# Designing a minibinder against a ferritin-like domain

The target was a ferritin-like domain-containing protein from Pseudomonadota, possibly just one domain of it. The site was a broad, mostly helical surface of aromatic and aliphatic side chains, interspersed with acidic ones. All the structures, and all the gains, losses and ties described here, were computational estimates rather than measurements.

Target sequence: MLYPELFKTMEAVRWNMASDIPWDDFDGSKLSDEQAHTIKMNAITEWAALPATEMFLRDNRGDSDFFCAFMSVWFFEEQKHSLVLIEYLRRFRPELMPTEEELHKVRFEFDPAPELETLMLHFCGEIRLDVNCQ

Starting binder, 89 residues in four helices: MTSEEQIRELLERLRETRDPELYVELFAVVILEHLSRKGRVTPEILRRIERQVDVLKRRKRRSRALLKALMAAAAGSEKAYRYYLRRAR

Co-folded model of the target and the binder:
């Protein structure tokens, strides 16, 4: 079966936020206020991976469990783009941590992003329409 | 070449290079394999997937550039920070 081999390989090749980022080598004092605010804004915009995940899994609930499980691994890798920026802020600029409200606003007031969210919604729509038209 | 053979080849190349754009190609081939098992691969679906792969590859490049900008900022290199931030646009 193809999916177990996929999961094993993806585990072996994915990057690890805790061990693959040289957190101990960073000097947080070298980050300007402008740079830190830019990091915060990108952490918030990248949080859109969460509502994209919700929409995909909700819309494909009746599909193959292994396919949805594979997609959940993909979405975790996408979520790490926001999580790594948040972890940097937590360590070095904790006063700039996004609040739960700021992050929830992205999720609650989700609009399709022009790039990732729109693409994932499109993939979800294509898969569902194809299955329904058979 | 079968979809399974394509996936195994991509997995090997991904292990060797860790290139995030190969991760997008793997994603696309798995979706195509899924649709193929349902008998629903058409030229239109292939073209749409191809365009979406290009968008996802640009997204992966942007996210990698943002991480590199973060590392440059943390190291105190303003020139490298602005370079990678521009590439992340």
């Amino acid at each position: 079966m193809l999916y177990p081999e996929l999961f094993k390989t993806m585990e072996a090749v994915r990057w690890n936020m805790a061990s693959d980022i040289p957190w101990d080598d960073f000097d947080g004092s070298k980050l300007s206020d402008e740079q830190a605010h830019t990091i915060k804004m990108n952490a918030i915009t990248e949080w859109a991976a969460l509502p994209a995940t919700e929409m995909f899994l909700r819309d494909n609930r009746g599909d193959s469990d292994f396919f949805c499980a594979f997609m959940s691994v993909w979405f975790f890798e996408e979520q790490k783009h926001s999580l790594v920026l948040i972890e940097y802020l937590r360590r070095f600029r904790p006063e700039l941590m996004p609040t739960e409200e700021e992050l929830h606003k992205v999720r609650f007031e989700f609009d399709p992003a022009p790039e990732l969210e729109t693409l994932m919604l499109h993939f979800c729509g294509e898969i569902r329409l194809d299955v329904n038209c058979q | 070449m079968t979809s399974e053979e394509q996936i195994r080849e991509l997995l090997e190349r991904l292990r060797e290079t860790r290139d995030p754009e190969l991760y997008v190609e793997l994603f696309a081939v798995v979706i195509l394999e899924h649709l193929s098992r349902k008998g629903r691969v058409t030229p239109e679906i292939l073209r749409r997937i191809e365009r979406q792969v290009d968008v996802l590859k640009r997204r992966k490049r942007r996210s990698r550039a943002l991480l590199k900008a973060l590392m440059a900022a943390a190291a105190g290199s303003e020139k490298a920070y602005r370079y990678y931030l521009r590439r992340a646009r």

In each round, a script made two substitutions in the best binder so far, the template, and the variant was compared with it. Substituted residues are always the binder's, and their contact partners are the target's.

## Helix 1 and the central hydrophobic patch

Round 1 made L11M and L66I. Leu11, in helix 1, had touched target Leu6 and Thr9, while Leu66, in helix 3, had rested on Asn42. Scoring the pair suggested much better binding, and it became the template. Met11 additionally reached Glu5, Ile66 added target Leu85, and the binder's Val24 met Trp74. Flexible methionine and branched isoleucine may have fitted these surfaces more closely, though neither could be credited alone.

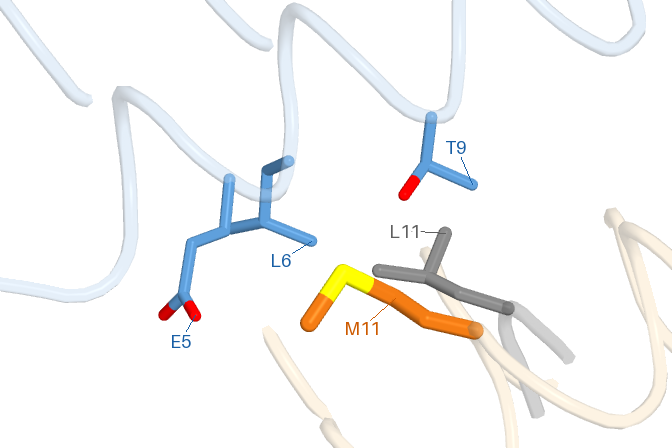
L11M beside target Glu5, Leu6 and Thr9, with the old side chain gray, the new one orange and target residues blue. Dashes in these pictures mark polar contacts in a single prediction; some don't hold up in repeat predictions, and the text doesn't count them.

Round 2 tried M11I and F27H. Met11 had covered Glu5, Leu6 and Thr9, and Phe27, in helix 2, had sat among target Met10, Phe70, Met71, Val73 and Trp74. Predicted binding was greatly diminished. Ile11 kept the same partners, but His27 lost Met71 and Val73, and the binder shifted. A smaller, polar ring probably suited this greasy patch poorly.

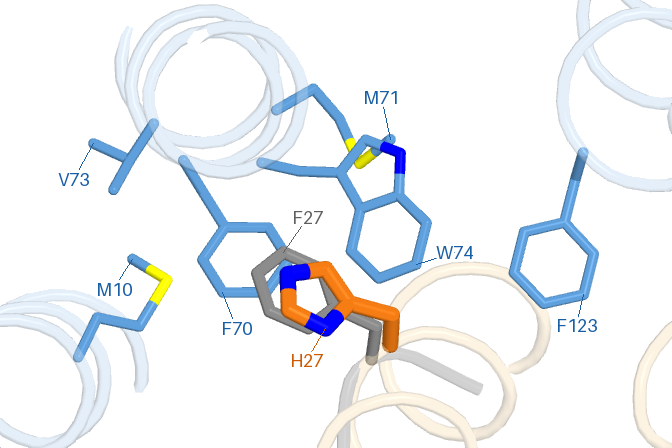
F27H with target Met10, Phe70, Met71, Val73, Trp74 and Phe123.

Round 3 combined R18V and L56M. Arg18, in a loop, had hydrogen-bonded to the backbone of target Ala12 and touched Val13. Leu56, in helix 3, had contacted Trp74, Leu119 and Phe123. The modelled variant was seemingly a far weaker binder. It could not be placed reliably, so its contacts were unknown, although a valine side chain cannot supply arginine's hydrogen bond.

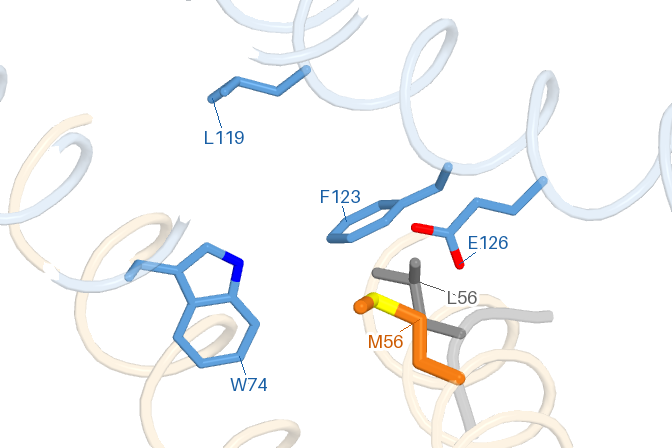
L56M with target Trp74, Leu119, Phe123 and Glu126.

## The C-terminal part of helix 3

Round 4 introduced I66V and L67F. Ile66 had touched target Asn42 and Leu85, and Leu67 had touched Ile21 and Val84. The calculation suggested poorer binding. Val66 only grazed Asn42, Phe67 found no new partners, and the binder moved. Shortening one side chain while enlarging its neighbour may have upset the fit.

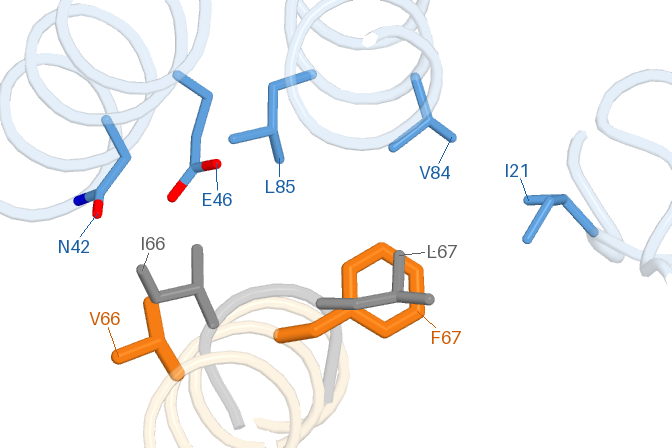
L67F and I66V with target Ile21, Asn42, Glu46, Val84 and Leu85.

Round 5 made K38R and A73R. Lys38, in helix 2, had formed a salt bridge with target Asp63, and Ala73 had lain against Gln35. Predicted binding was diminished. Arg38 kept the bridge and Arg73 hydrogen-bonded to the backbone of Lys30, but the binder slid, and its Phe27 lost Met10 and Phe70. The new polar contact apparently did not repay the lost central packing.

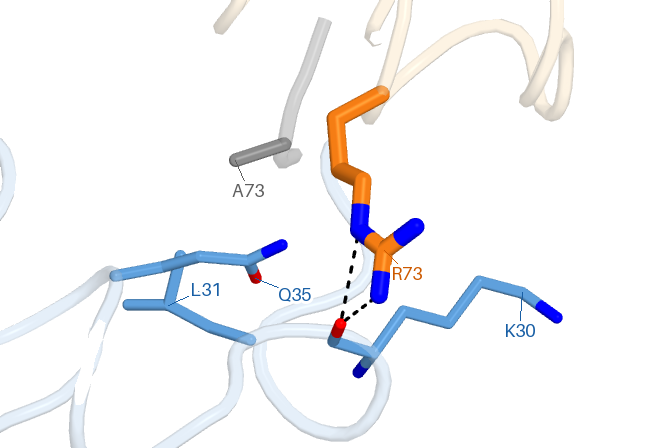
A73R with target Lys30, Leu31 and Gln35.

Round 6 paired L67M with A74G. Leu67 had contacted Ile21 and Val84. Ala74 had touched target Phe26 and Tyr88 and made a backbone-to-backbone hydrogen bond with Asp27. In the model, this variant was seemingly no different as a binder, and the template stayed. Met67 added Trp15, while Gly74 kept the Asp27 bond and traded side-chain packing for a backbone hydrogen bond to Tyr88. The binder also shifted, losing contacts with Glu126, Ile127 and Asp130, so gains and losses may have cancelled.

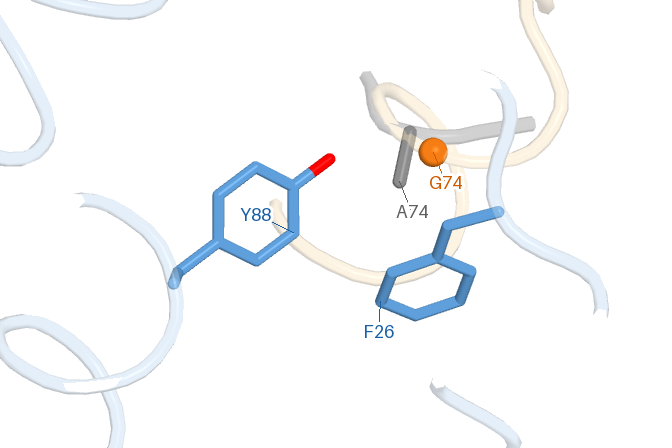
A74G with target Phe26 and Tyr88.

## Helix 1 and the middle of helix 3

Round 7 tried I7V and L56M. Ile7 had leaned on target Leu2 and Leu6, and Leu56 on Trp74, Leu119 and Phe123. Scoring suggested poorer binding. Val7 kept its partners, whereas Met56 kept Trp74 but exchanged the other two for Cys124. Both L56M variants had fared badly, hinting that leucine fitted better, though methionine was never tested alone.

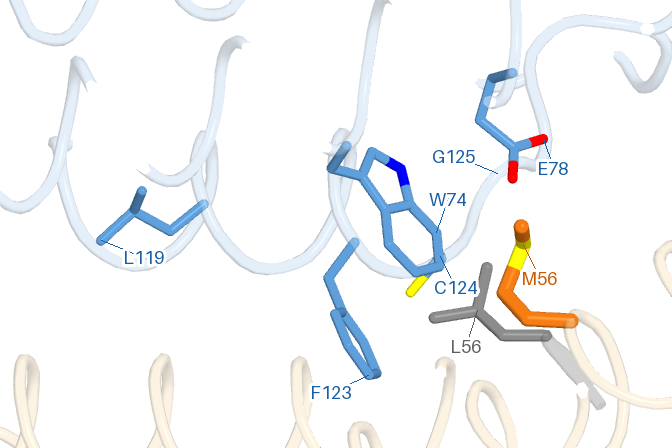
L56M with target Trp74, Glu78, Leu119, Phe123, Cys124 and Gly125.

Round 8 made L14Q and Q52M. Leu14 had touched target Val13, while Gln52 had hydrogen-bonded to His122 and lain against it and Phe123. Predicted binding dropped sharply, and no trustworthy arrangement of the complex emerged. Either change could have been responsible, since one made a hydrophobic contact polar and the other removed a hydrogen-bonding amide.

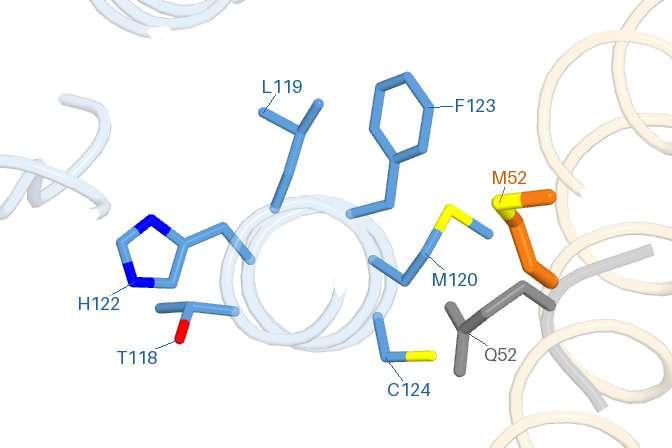
Q52M with target Thr118, Leu119, Met120, His122, Phe123 and Cys124.

Round 9 combined I7Q and R58L. Ile7 had contacted Leu2 and Leu6, while Arg58 had no consistent partner. The modelled variant was seemingly a much weaker binder, and its position on the target was uncertain. A polar amide against two leucines was the likelier problem, although an exposed leucine at 58 could also have disturbed the binder.

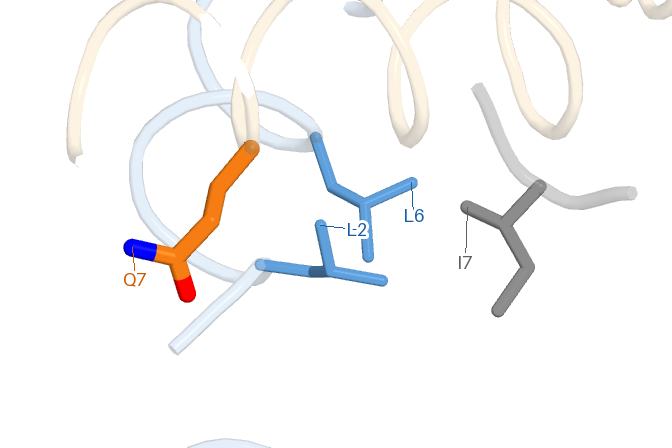
I7Q with target Leu2 and Leu6, the variant overlaid on the template's pose.

Round 10 introduced M11L and S63A. Met11 had covered Glu5, Leu6 and Thr9, and Ser63 had hydrogen-bonded to target Glu46 and His81. The calculation suggested far poorer binding. Leu11 retained those partners, while Ala63 still touched His81 but made neither hydrogen bond. The missing hydroxyl was a plausible cause, but this round also reversed part of round 1, and the binder's Val24 lost Trp74 again.

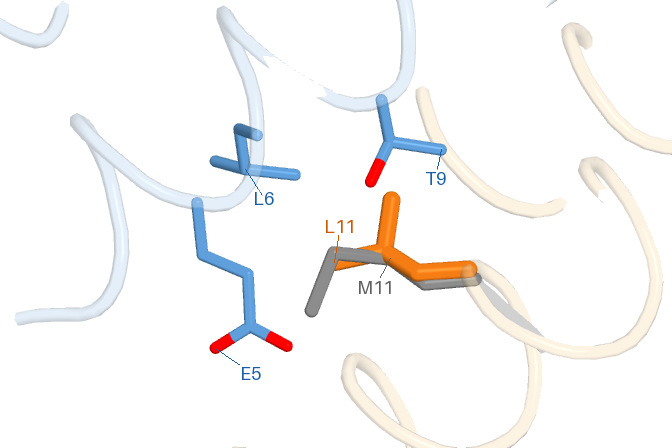
M11L with target Glu5, Leu6 and Thr9.

## Around target Tyr88

Round 11 made L70M and A74G. Leu70 had touched target Ile39 and Tyr88, while Ala74 had touched Phe26 and Tyr88 and bonded to the Asp27 backbone. Predicted binding was enhanced, and this became the template. Met70 added target Leu85, and the backbones of both Met70 and Gly74 hydrogen-bonded to Tyr88. Glycine may have let the helix settle closer while methionine filled the space alongside. A74G had only tied when paired with L67M, pointing to Met70 or the combination.

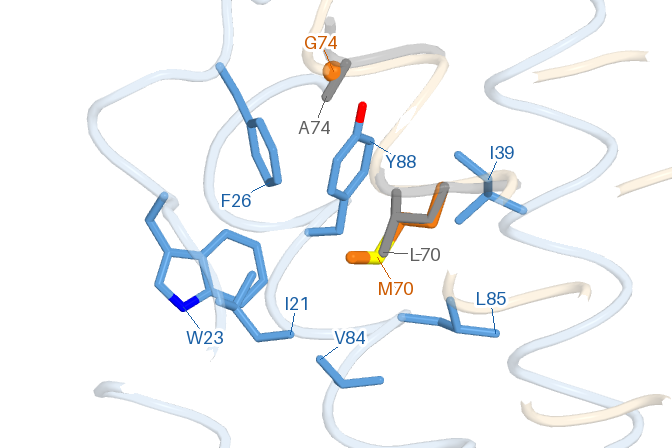
L70M and A74G with target Ile21, Trp23, Phe26, Ile39, Val84, Leu85 and Tyr88.

Round 12 tried F27K and G74I. Phe27 had nestled against target Met10, Phe70, Met71 and Trp74, and Gly74 had made backbone bonds to Asp27 and Tyr88. The variant was seemingly a far weaker binder, and modelling found no dependable placement for it. Burying a charge in the hydrophobic patch and forcing a branched side chain into a close backbone approach were both plausible causes.

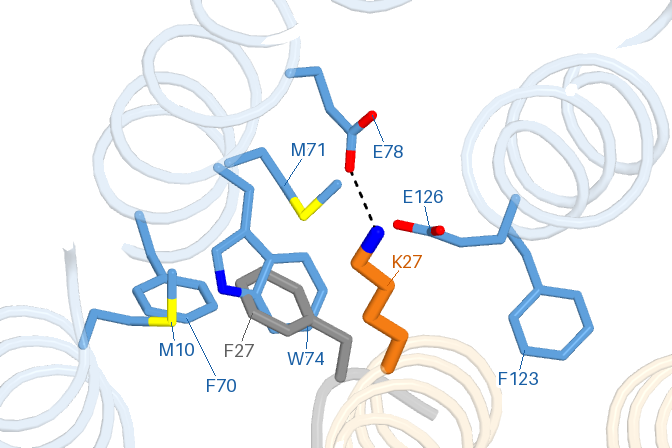
F27K with target Met10, Phe70, Met71, Trp74, Glu78, Phe123 and Glu126.

## The charged edges and their hydrophobic neighbours

Round 13 paired R8M with L26G. Arg8 had touched target Leu2 and formed a salt bridge with Glu5, while Leu26 had contacted Leu6. Scoring suggested much poorer binding. Met8 had no stable partner, Gly26 scarcely reached Leu6 and Phe70, and the binder moved, weakening the contacts of its Met11 and Leu14. Losing both a charge pair and hydrophobic bulk probably loosened helix 1, and glycine may also have destabilized helix 2.

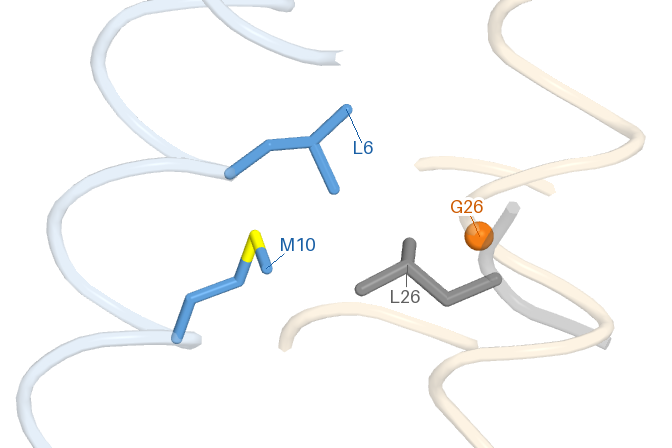
L26G with target Leu6 and Met10.

Round 14 made I31V and R48Q. Ile31 had contacted target Phe67, Met71 and Phe123, while Arg48 only brushed Glu117 and Met120. Predicted binding was preserved, and the template stayed. Val31 touched Phe67 and Met120, Gln48 touched Leu121, and salt bridges appeared from the binder's Arg62 to Glu46 and Arg82 to Glu34. Position 31 remained hydrophobic and Arg48 had little to lose, which may explain the tolerance.

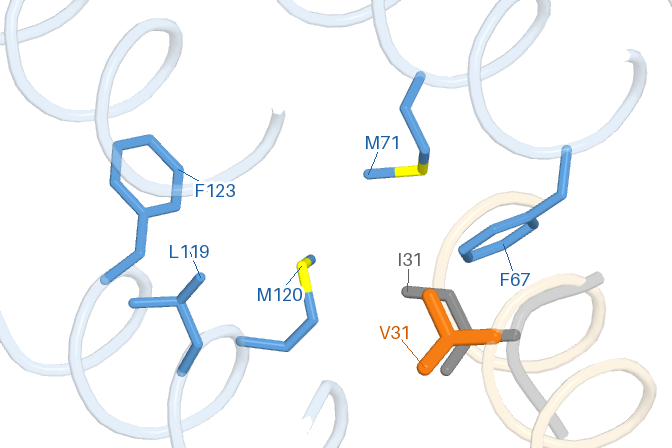
I31V with target Phe67, Met71, Leu119, Met120 and Phe123.

## Helix 3 against the target's aromatic and acidic residues

Round 15 combined L67M and G74Y. Leu67 had touched target Trp15 and Val84, and Gly74 had bonded through its backbone to Asp27 and Tyr88. The modelled variant was seemingly a much weaker binder. Tyr74 contacted Phe26, Gly28, Tyr88 and Phe92 but lost both hydrogen bonds, and Met67 made no lasting contact. Since Met67 had been tolerated alongside glycine in round 6, the large ring had probably propped the helix away.

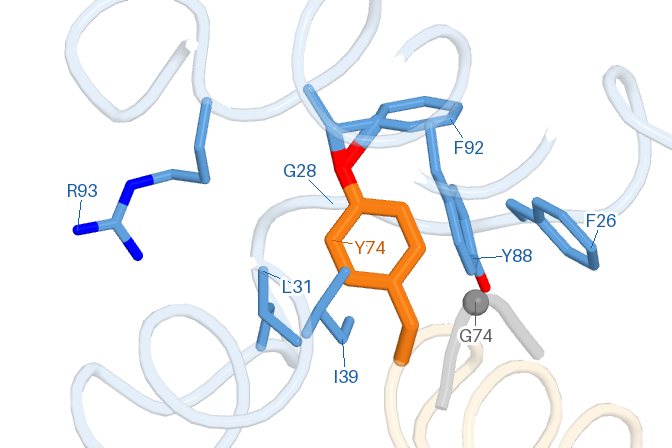
G74Y with target Phe26, Gly28, Leu31, Ile39, Tyr88, Phe92 and Arg93.

Round 16 introduced R8K and R59P. Arg8 had touched Leu2 and paired with target Glu5, while Arg59 had formed a salt bridge with Glu126. The calculation suggested far poorer binding. Lys8 kept only Leu2 and Pro59 touched Cys124, so both bridges were gone. Proline, which lacks a backbone NH, probably also distorted helix 3.

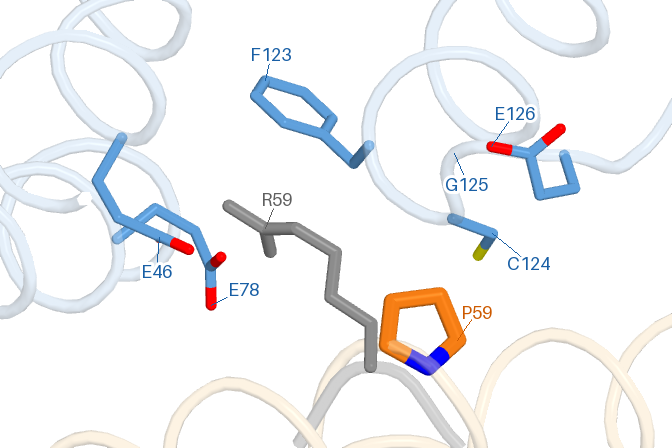
R59P with target Glu46, Glu78, Phe123, Cys124, Gly125 and Glu126.

## The interface as a whole

The best design was the round 11 variant, carrying L11M, L66I, L70M and A74G. It was confidently modelled on the target and predicted to bind much better than the start.

Final sequence: MTSEEQIRELMERLRETRDPELYVELFAVVILEHLSRKGRVTPEILRRIERQVDVLKRRKRRSRAILKAMMAAGAGSEKAYRYYLRRAR

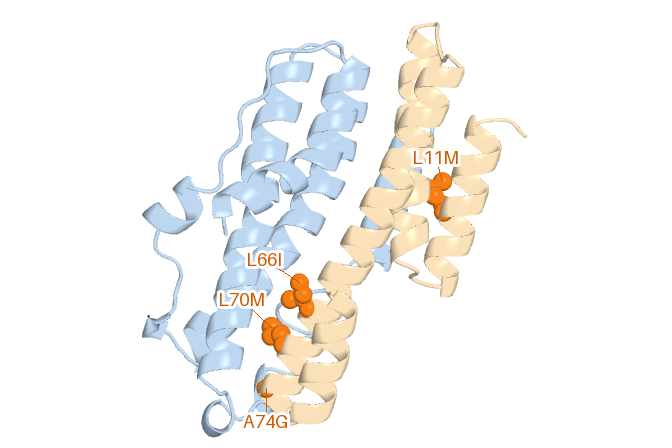
The final complex, with the target pale blue, the binder pale orange and side chains differing from the start as orange spheres.

Because substitutions came in pairs, individual preferences remained inferences. The predictions favored hydrophobic binder residues over the target's first helix (Ile7, Met11, Leu14 and Leu26), with aromatic Phe27 and aliphatic Leu56 against the patch around target Trp74. Further along helix 3, they favored Ile66, Leu67 and Met70 against target Ile39, Val84, Leu85 and Tyr88, and a tiny residue at 74, where glycine allowed close backbone hydrogen bonds.

Among polar contacts, they favored keeping the binder's Arg8 opposite Glu5, Lys38 opposite Asp63, Arg59 opposite Glu126, Arg18 at the Ala12 backbone and the Ser63 hydroxyl by Glu46 and His81. Positions 31 and 48 tolerated modest changes. The predictions argued against polar or charged side chains at 7, 14 and 27, bulk at 73 or 74, glycine at 26 and proline within helix 3.